Nanobody variants against a Nitrincola exonuclease domain-containing protein

The starting design is a 121-residue nanobody that sits against an exonuclease domain-containing protein from Nitrincola, with CDR3 reaching into an acidic site and CDR2 and the framework resting on a target loop.

Target sequence, possibly one domain of the protein: MLIIDIEASGLHPDHSYPIEVGIYNAAKPDSSFSFLIQPHADWSYWDECAEEIHGISRTDLETDGITIETACDRLNHYIRLHSPEQPSVISDAPDFDFMWLRCLFNAAGQRMQFKVAGIDSVLEASRQATLFGELERQEMPHRALADARIIGEILQGYLIQR

Starting nanobody: QVQLVESGGGLVQPGGSLRLSCAASGFTFSSYIMTWVRQAPGKGPEWIATITTRGITYYADSTKGRFTISRDNAKNTLYLQMTSLKPEDTALYYCARGTRPHSPKGAFVIRGPGTQVTVSS

Predicted starting complex, target first:
Amino acid sequence: MLIIDIEASGLHPDHSYPIEVGIYNAAKPDSSFSFLIQPHADWSYWDECAEEIHGISRTDLETDGITIETACDRLNHYIRLHSPEQPSVISDAPDFDFMWLRCLFNAAGQRMQFKVAGIDSVLEASRQATLFGELERQEMPHRALADARIIGEILQGYLIQR
Amino acid sequence: QVQLVESGGGLVQPGGSLRLSCAASGFTFSSYIMTWVRQAPGKGPEWIATITTRGITYYADSTKGRFTISRDNAKNTLYLQMTSLKPEDTALYYCARGTRPHSPKGAFVIRGPGTQVTVSS
Repeated sequence: MLIIDIEASGLHPDHSYPIEVGIYNAAKPDSSFSFLIQPHADWSYWDECAEEIHGISRTDLETDGITIETACDRLNHYIRLHSPEQPSVISDAPDFDFMWLRCLFNAAGQRMQFKVAGIDSVLEASRQATLFGELERQEMPHRALADARIIGEILQGYLIQR
Repeated sequence: QVQLVESGGGLVQPGGSLRLSCAASGFTFSSYIMTWVRQAPGKGPEWIATITTRGITYYADSTKGRFTISRDNAKNTLYLQMTSLKPEDTALYYCARGTRPHSPKGAFVIRGPGTQVTVSS
């Protein structure tokens, strides 16, 4: 089970872009990873309100980020390797994470070789409200891997107790 | 229980105006970033407006200059003032909350049933 979480440059529907991706692998937690993304040349929007939340500066992206091409290659390769039957990741916000991934892959000119699924894909509706209530009470670090780990650990607890 | 209930939709002619409202309950409204999302027939959902806890606003390019998001924390109510409406604005409009304080994530999970806006002659 692979959990994805993504941090974005801001809250603008059309001009924000992904800045950090985290993948938590519940089956192999030590293989879990995250990266910052060096912005594409056309990615100039920056929102100080979002920076206050995640704590990532534009300088951090320029200094420590990987290229958009490398980011797409790592995601496609890792997800296909660890979810080979139907390559997919689970998100607590699948529409937003899909939007950010589309932005990333389009900028790199690469095909997204996996699907983004919601919590509803693995947990029945009667238990989803309880799970989301538990997520709401978490002190999220607002960093992609740390958030994905929290989501994945809680979700795994629900699936084991079926 | 978290509830979001939209109202104010209806049939309007091109160039017309509508004001959507969203009554929120079951959570601390003032602690959440709030959004408006719309879904036209046969299309994916579109994130069109955001308002932060401090009242900073963001708009999709398709609605910038025509739509105004606002909130009244004392009344636990979110608003969308729409003007210069076009047939392309025809959609089901959702009030949405993020799954986490200070985040718009989860808008399509934590949302109301929507209110229909139809722009037609």

Numbering is sequential along each chain and follows no antibody scheme. All structures and outcomes are computed rather than measured, so each verdict on binding is a prediction from a modeled interface.

In CDR3, R100 forms salt bridges with target D5, D92 and D147, and K105 with target D5 and D97. The binder's P104 and A107 lie against target F96, and its T99 and V109 against target F132. Binder W47 and the stretch from Y58 to D61 cover the target loop from L11 to H15. Each design below mutates the parent, meaning the best design so far.

Y59R, in CDR2, is predicted to bind about as well as the starting design, which remains the parent. Tyrosine and arginine both hydrogen-bond to target H12 through their backbone, which probably explains why the side chain matters little.

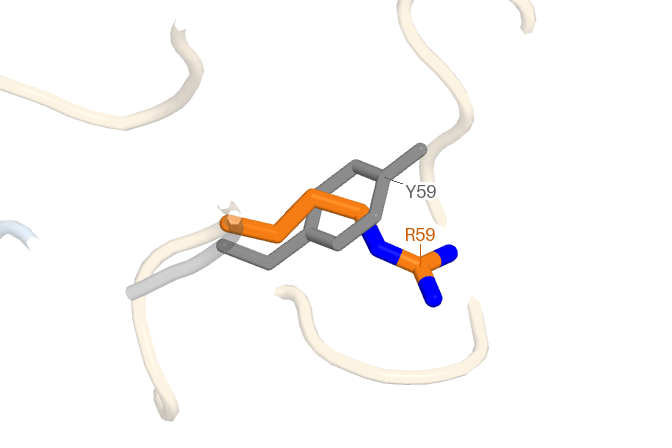
Y59R, with the old side chain gray and the new one orange; target residues, blue in close-ups, are too distant to appear here. These views use one predicted model apiece and draw its polar contacts as dashes; some don't hold up in repeat predictions, and the text doesn't count them.

I33M, in CDR1, is computed to be favorable and is carried forward. Isoleucine only grazes target L11, whereas methionine packs against it. The longer, flexible side chain seems to reach a hydrophobic surface that the branched one leaves mostly uncovered.

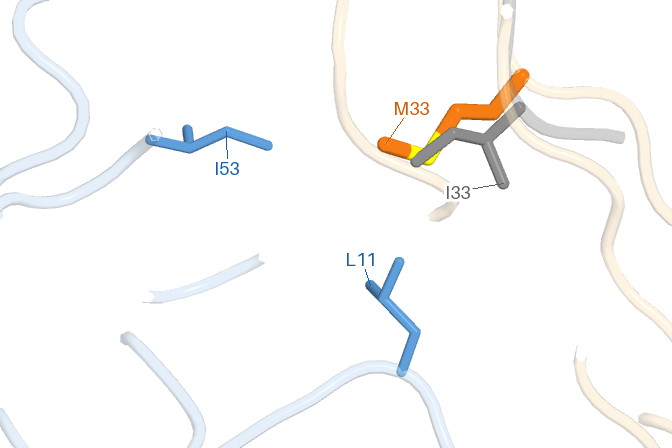
I33M beside target L11 and I53.

With M33R at the same position, the design is predicted to bind far worse than the parent. Methionine rests on target L11, but the arginine variant cannot be placed with confidence, so its contacts are unknown. A charge beside a hydrophobic patch is a plausible cause.

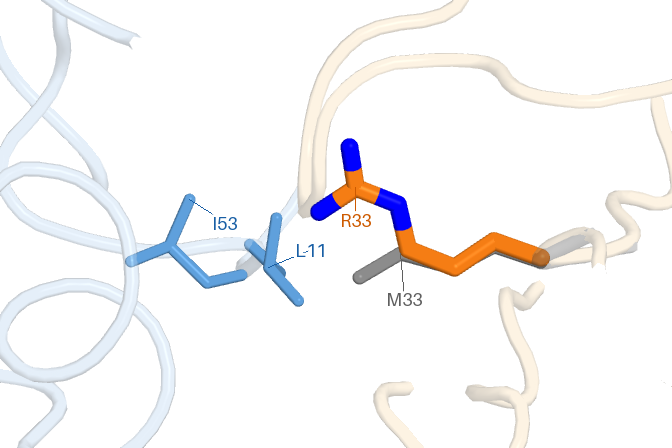
M33R laid onto the parent's pose, with target L11 and I53.

The CDR3 mutation H102L is predicted to bind better, and this design becomes the parent. Histidine and leucine alike only brush target I53 and H142, so the local contacts do not explain the gain. Elsewhere, binder Y58 gains packing on target H12 and binder I110 on target F132, while binder W47 leaves target L11, F96 and M99.

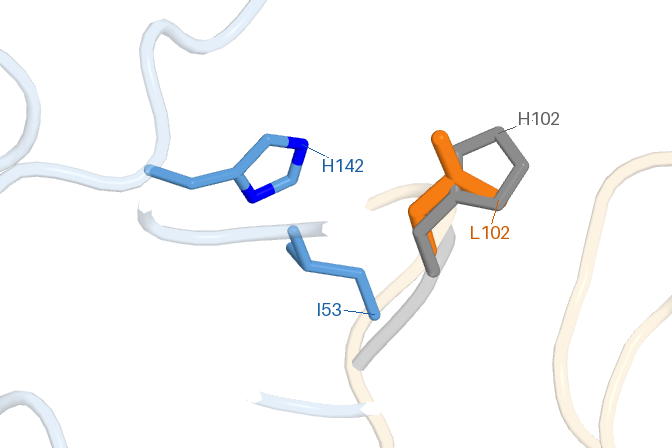
H102L with target I53 and H142.

R100H, also in CDR3, is computed to be strongly unfavorable. The parent's arginine pairs with target D5, D92 and D147 and lies along M140 and I151; the variant yields no reliable pose. Histidine is shorter and mostly neutral, so it probably can neither reach nor balance this cluster of carboxylates.

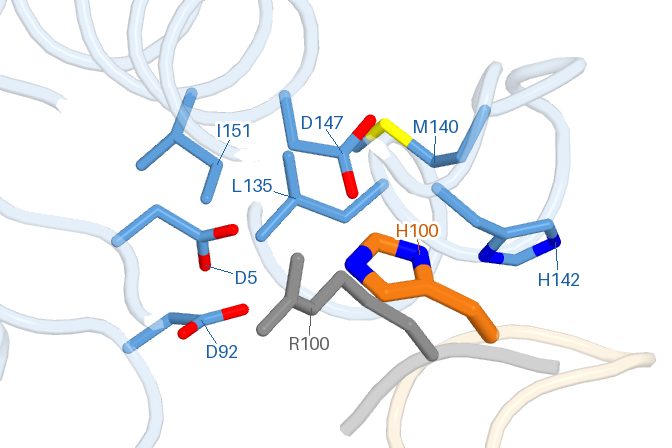
R100H among target D5, D92, D147, M140 and I151.

M33F gives a design predicted to bind better, and it takes over as parent. Phenylalanine keeps the contact with target L11 and adds target I53, suggesting that a broad nonpolar ring spans this patch more fully than methionine. The gain comes even though binder R97 loses its salt bridge to target E136.

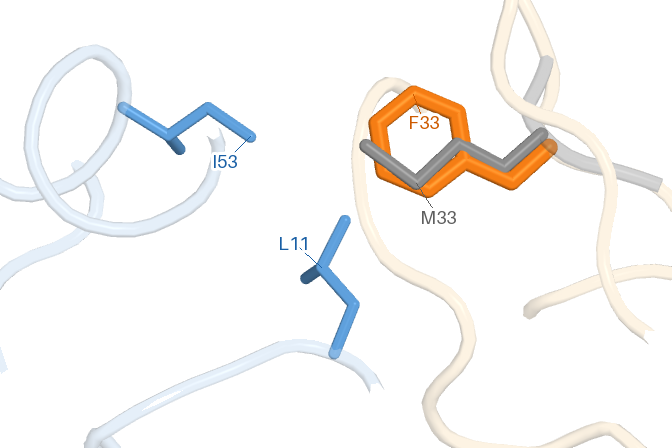
M33F next to target L11 and I53.

Back in CDR3, K105I is predicted to bind far worse. Isoleucine still touches target A93 and W100, but gives up the lysine's salt bridges to D5 and D97, its hydrogen bond to the I6 backbone and its packing on F96. The site appears to need a long side chain with a charged tip, and the return of the bridge from binder R97 to target E136 does not compensate.

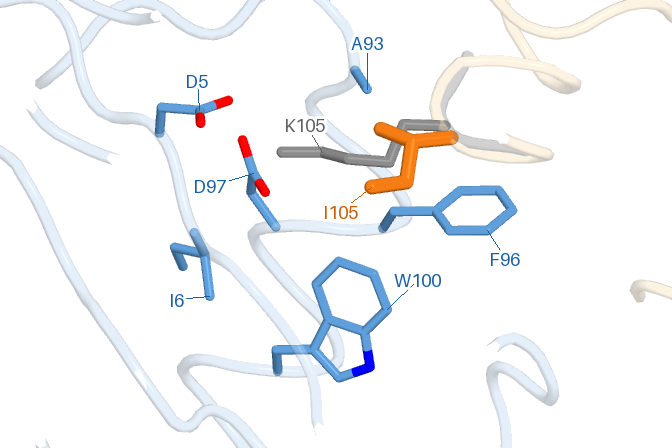
K105I with target D5, I6, A93, F96, D97 and W100.

The neighboring mutation G106A is computed to be unfavorable by a wide margin. Glycine makes only glancing contact with target A93 and F96. Alanine packs against F96, while binder A107 and F108 lose their hold on that ring and binder W47 regains target L11, F96 and M99. The added methyl may crowd the loop or disfavor a backbone shape that glycine allows.

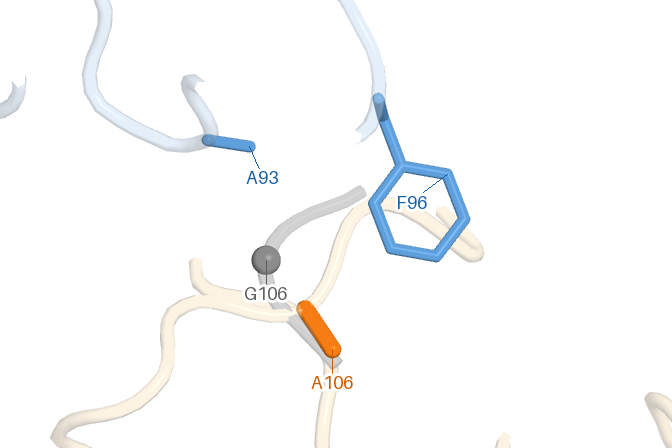
G106A near target A93 and F96.

R100G is predicted to bind much worse than the parent. It removes the side chain that bridges target D5, D92 and D147 and lies against L135, M140 and I151, and no dependable pose emerges. As with histidine, the likely cost is the loss of a positive charge among the aspartates.

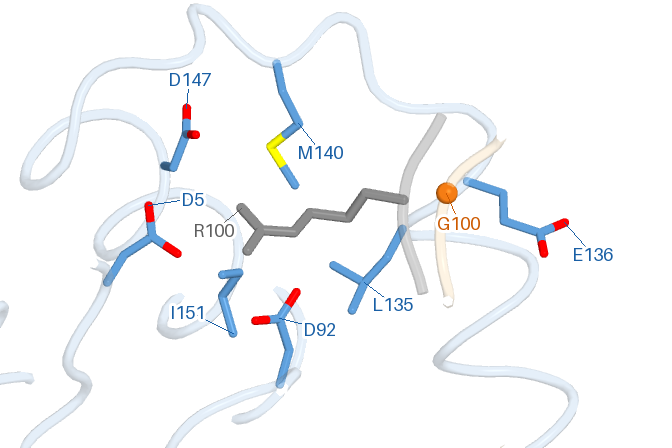
R100G with target D5, D92, D147, L135, M140 and I151.

Further along CDR3, F108V is computed to be unfavorable. Phenylalanine contacts target D95 and F96; valine keeps D95 and adds a backbone hydrogen bond to it, but misses F96. Binder A107 also loses that ring. Binder P104 picks it up, binder G106 bonds through its backbone to target D95, and binder R97 pairs with target E136, yet these additions apparently cannot replace the parent's packing.

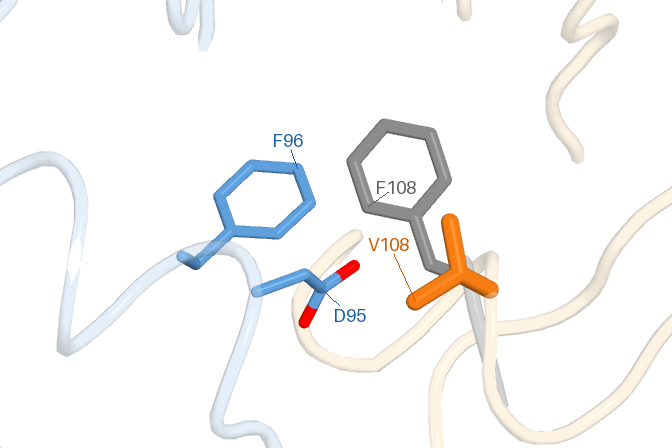
F108V beside target D95 and F96.

A107I is computed to be roughly neutral and is not kept. Like alanine, isoleucine rests on target F96, and it adds a backbone hydrogen bond to target D95. Binder R100 trades packing on target M140 for D92, binder F108 leaves target F96, and binder D61 loses its hydrogen bond to target H15. The gains and losses may simply cancel.

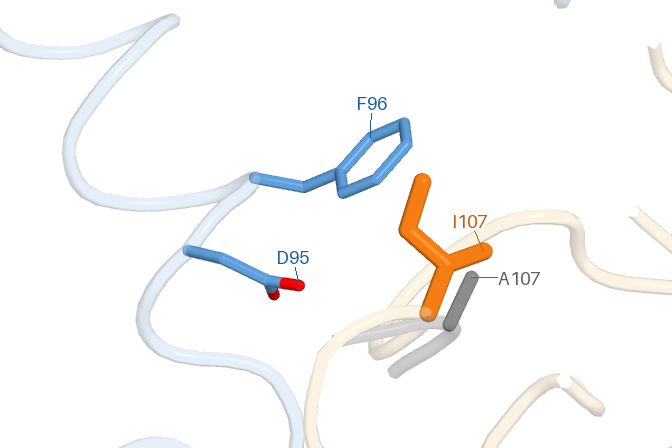
A107I with target D95 and F96.

Y59N leaves predicted binding essentially unchanged, and the parent stands. The backbone hydrogen bond to target H12 persists with asparagine, as it does with arginine, again suggesting that this position contributes through its main chain.

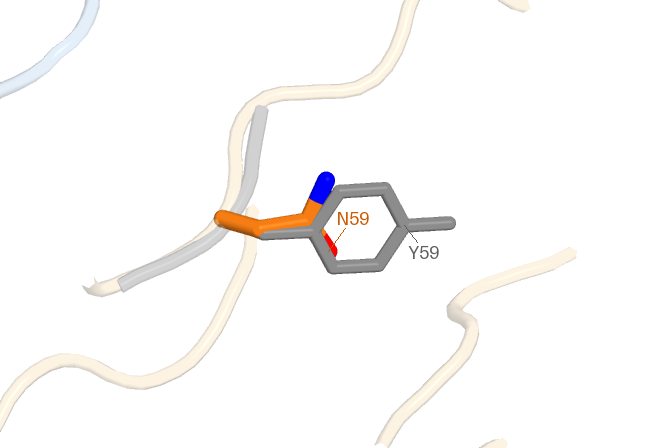
Y59N, with no target residue near enough to draw.

The design carrying F33H is predicted to bind worse. Where phenylalanine covers target L11 and I53, histidine scarcely reaches L11, and binder I110 also loses contact with target F132. Taken with isoleucine, methionine and arginine, this smaller, polar ring suggests that the position needs both reach and hydrophobicity.

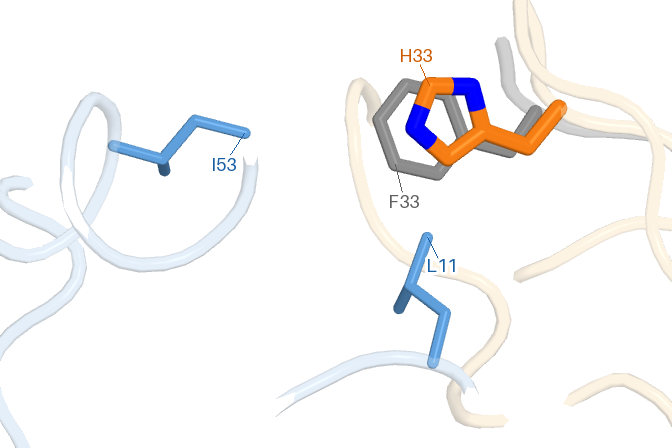
F33H alongside target L11 and I53.

A107D is computed to be highly unfavorable. Alanine lies on target F96, whereas aspartate touches target A93 instead. Since the bulkier isoleucine is tolerated, size is an unlikely cause. More probably, a carboxylate is poorly suited to a spot beside an aromatic ring and near target D92.

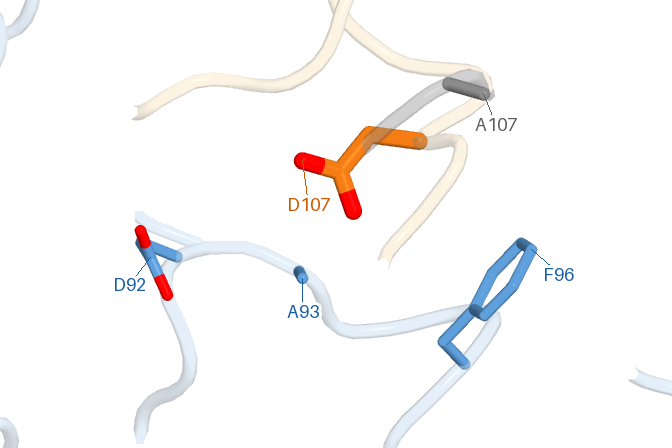
A107D with target D92, A93 and F96.

In CDR1, Y32F is predicted to bind about the same as the parent and is not carried forward. Either ring packs against target E136, and binder R97 regains its salt bridge to that residue. The tyrosine hydrogen-bonds to E136 in the starting design but not in this parent, so its hydroxyl seems dispensable here.

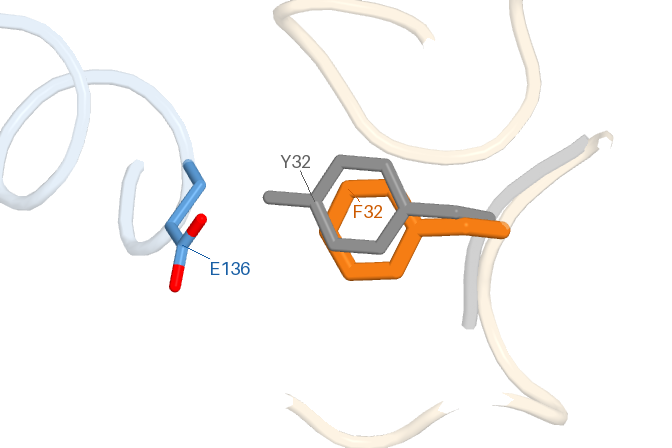
Y32F beside target E136.

The best design overall is the parent produced by M33F. It differs from the starting nanobody by I33F and H102L, has a confidently modeled interface, and is predicted to bind far better than the start.

Final nanobody: QVQLVESGGGLVQPGGSLRLSCAASGFTFSSYFMTWVRQAPGKGPEWIATITTRGITYYADSTKGRFTISRDNAKNTLYLQMTSLKPEDTALYYCARGTRPLSPKGAFVIRGPGTQVTVSS

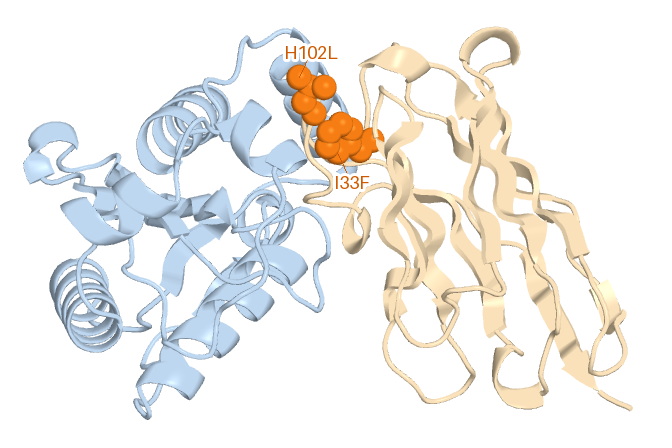
The whole final complex, with the target pale blue, the binder pale orange and the side chains of binder F33 and L102 as orange spheres.

Against this target, the predictions favor long, positively charged side chains in CDR3: R100 facing target D5, D92 and D147, and K105 facing target D5 and D97. Around target F96, they favor glycine at binder position 106, a nonpolar residue at 107 and phenylalanine over valine at 108. Binder position 33 does best with a large hydrophobic side chain that covers target L11 and I53, and leucine is preferred to histidine at binder position 102 for reasons the contacts leave open.

Binder position 59 tolerates varied side chains, and position 32 can do without its hydroxyl. The predictions argue against replacing R100 or K105 with shorter, uncharged residues, putting a charged or polar side chain at 33, adding even a methyl at 106, placing an acid at 107, or shrinking the ring at 108 to a small aliphatic group.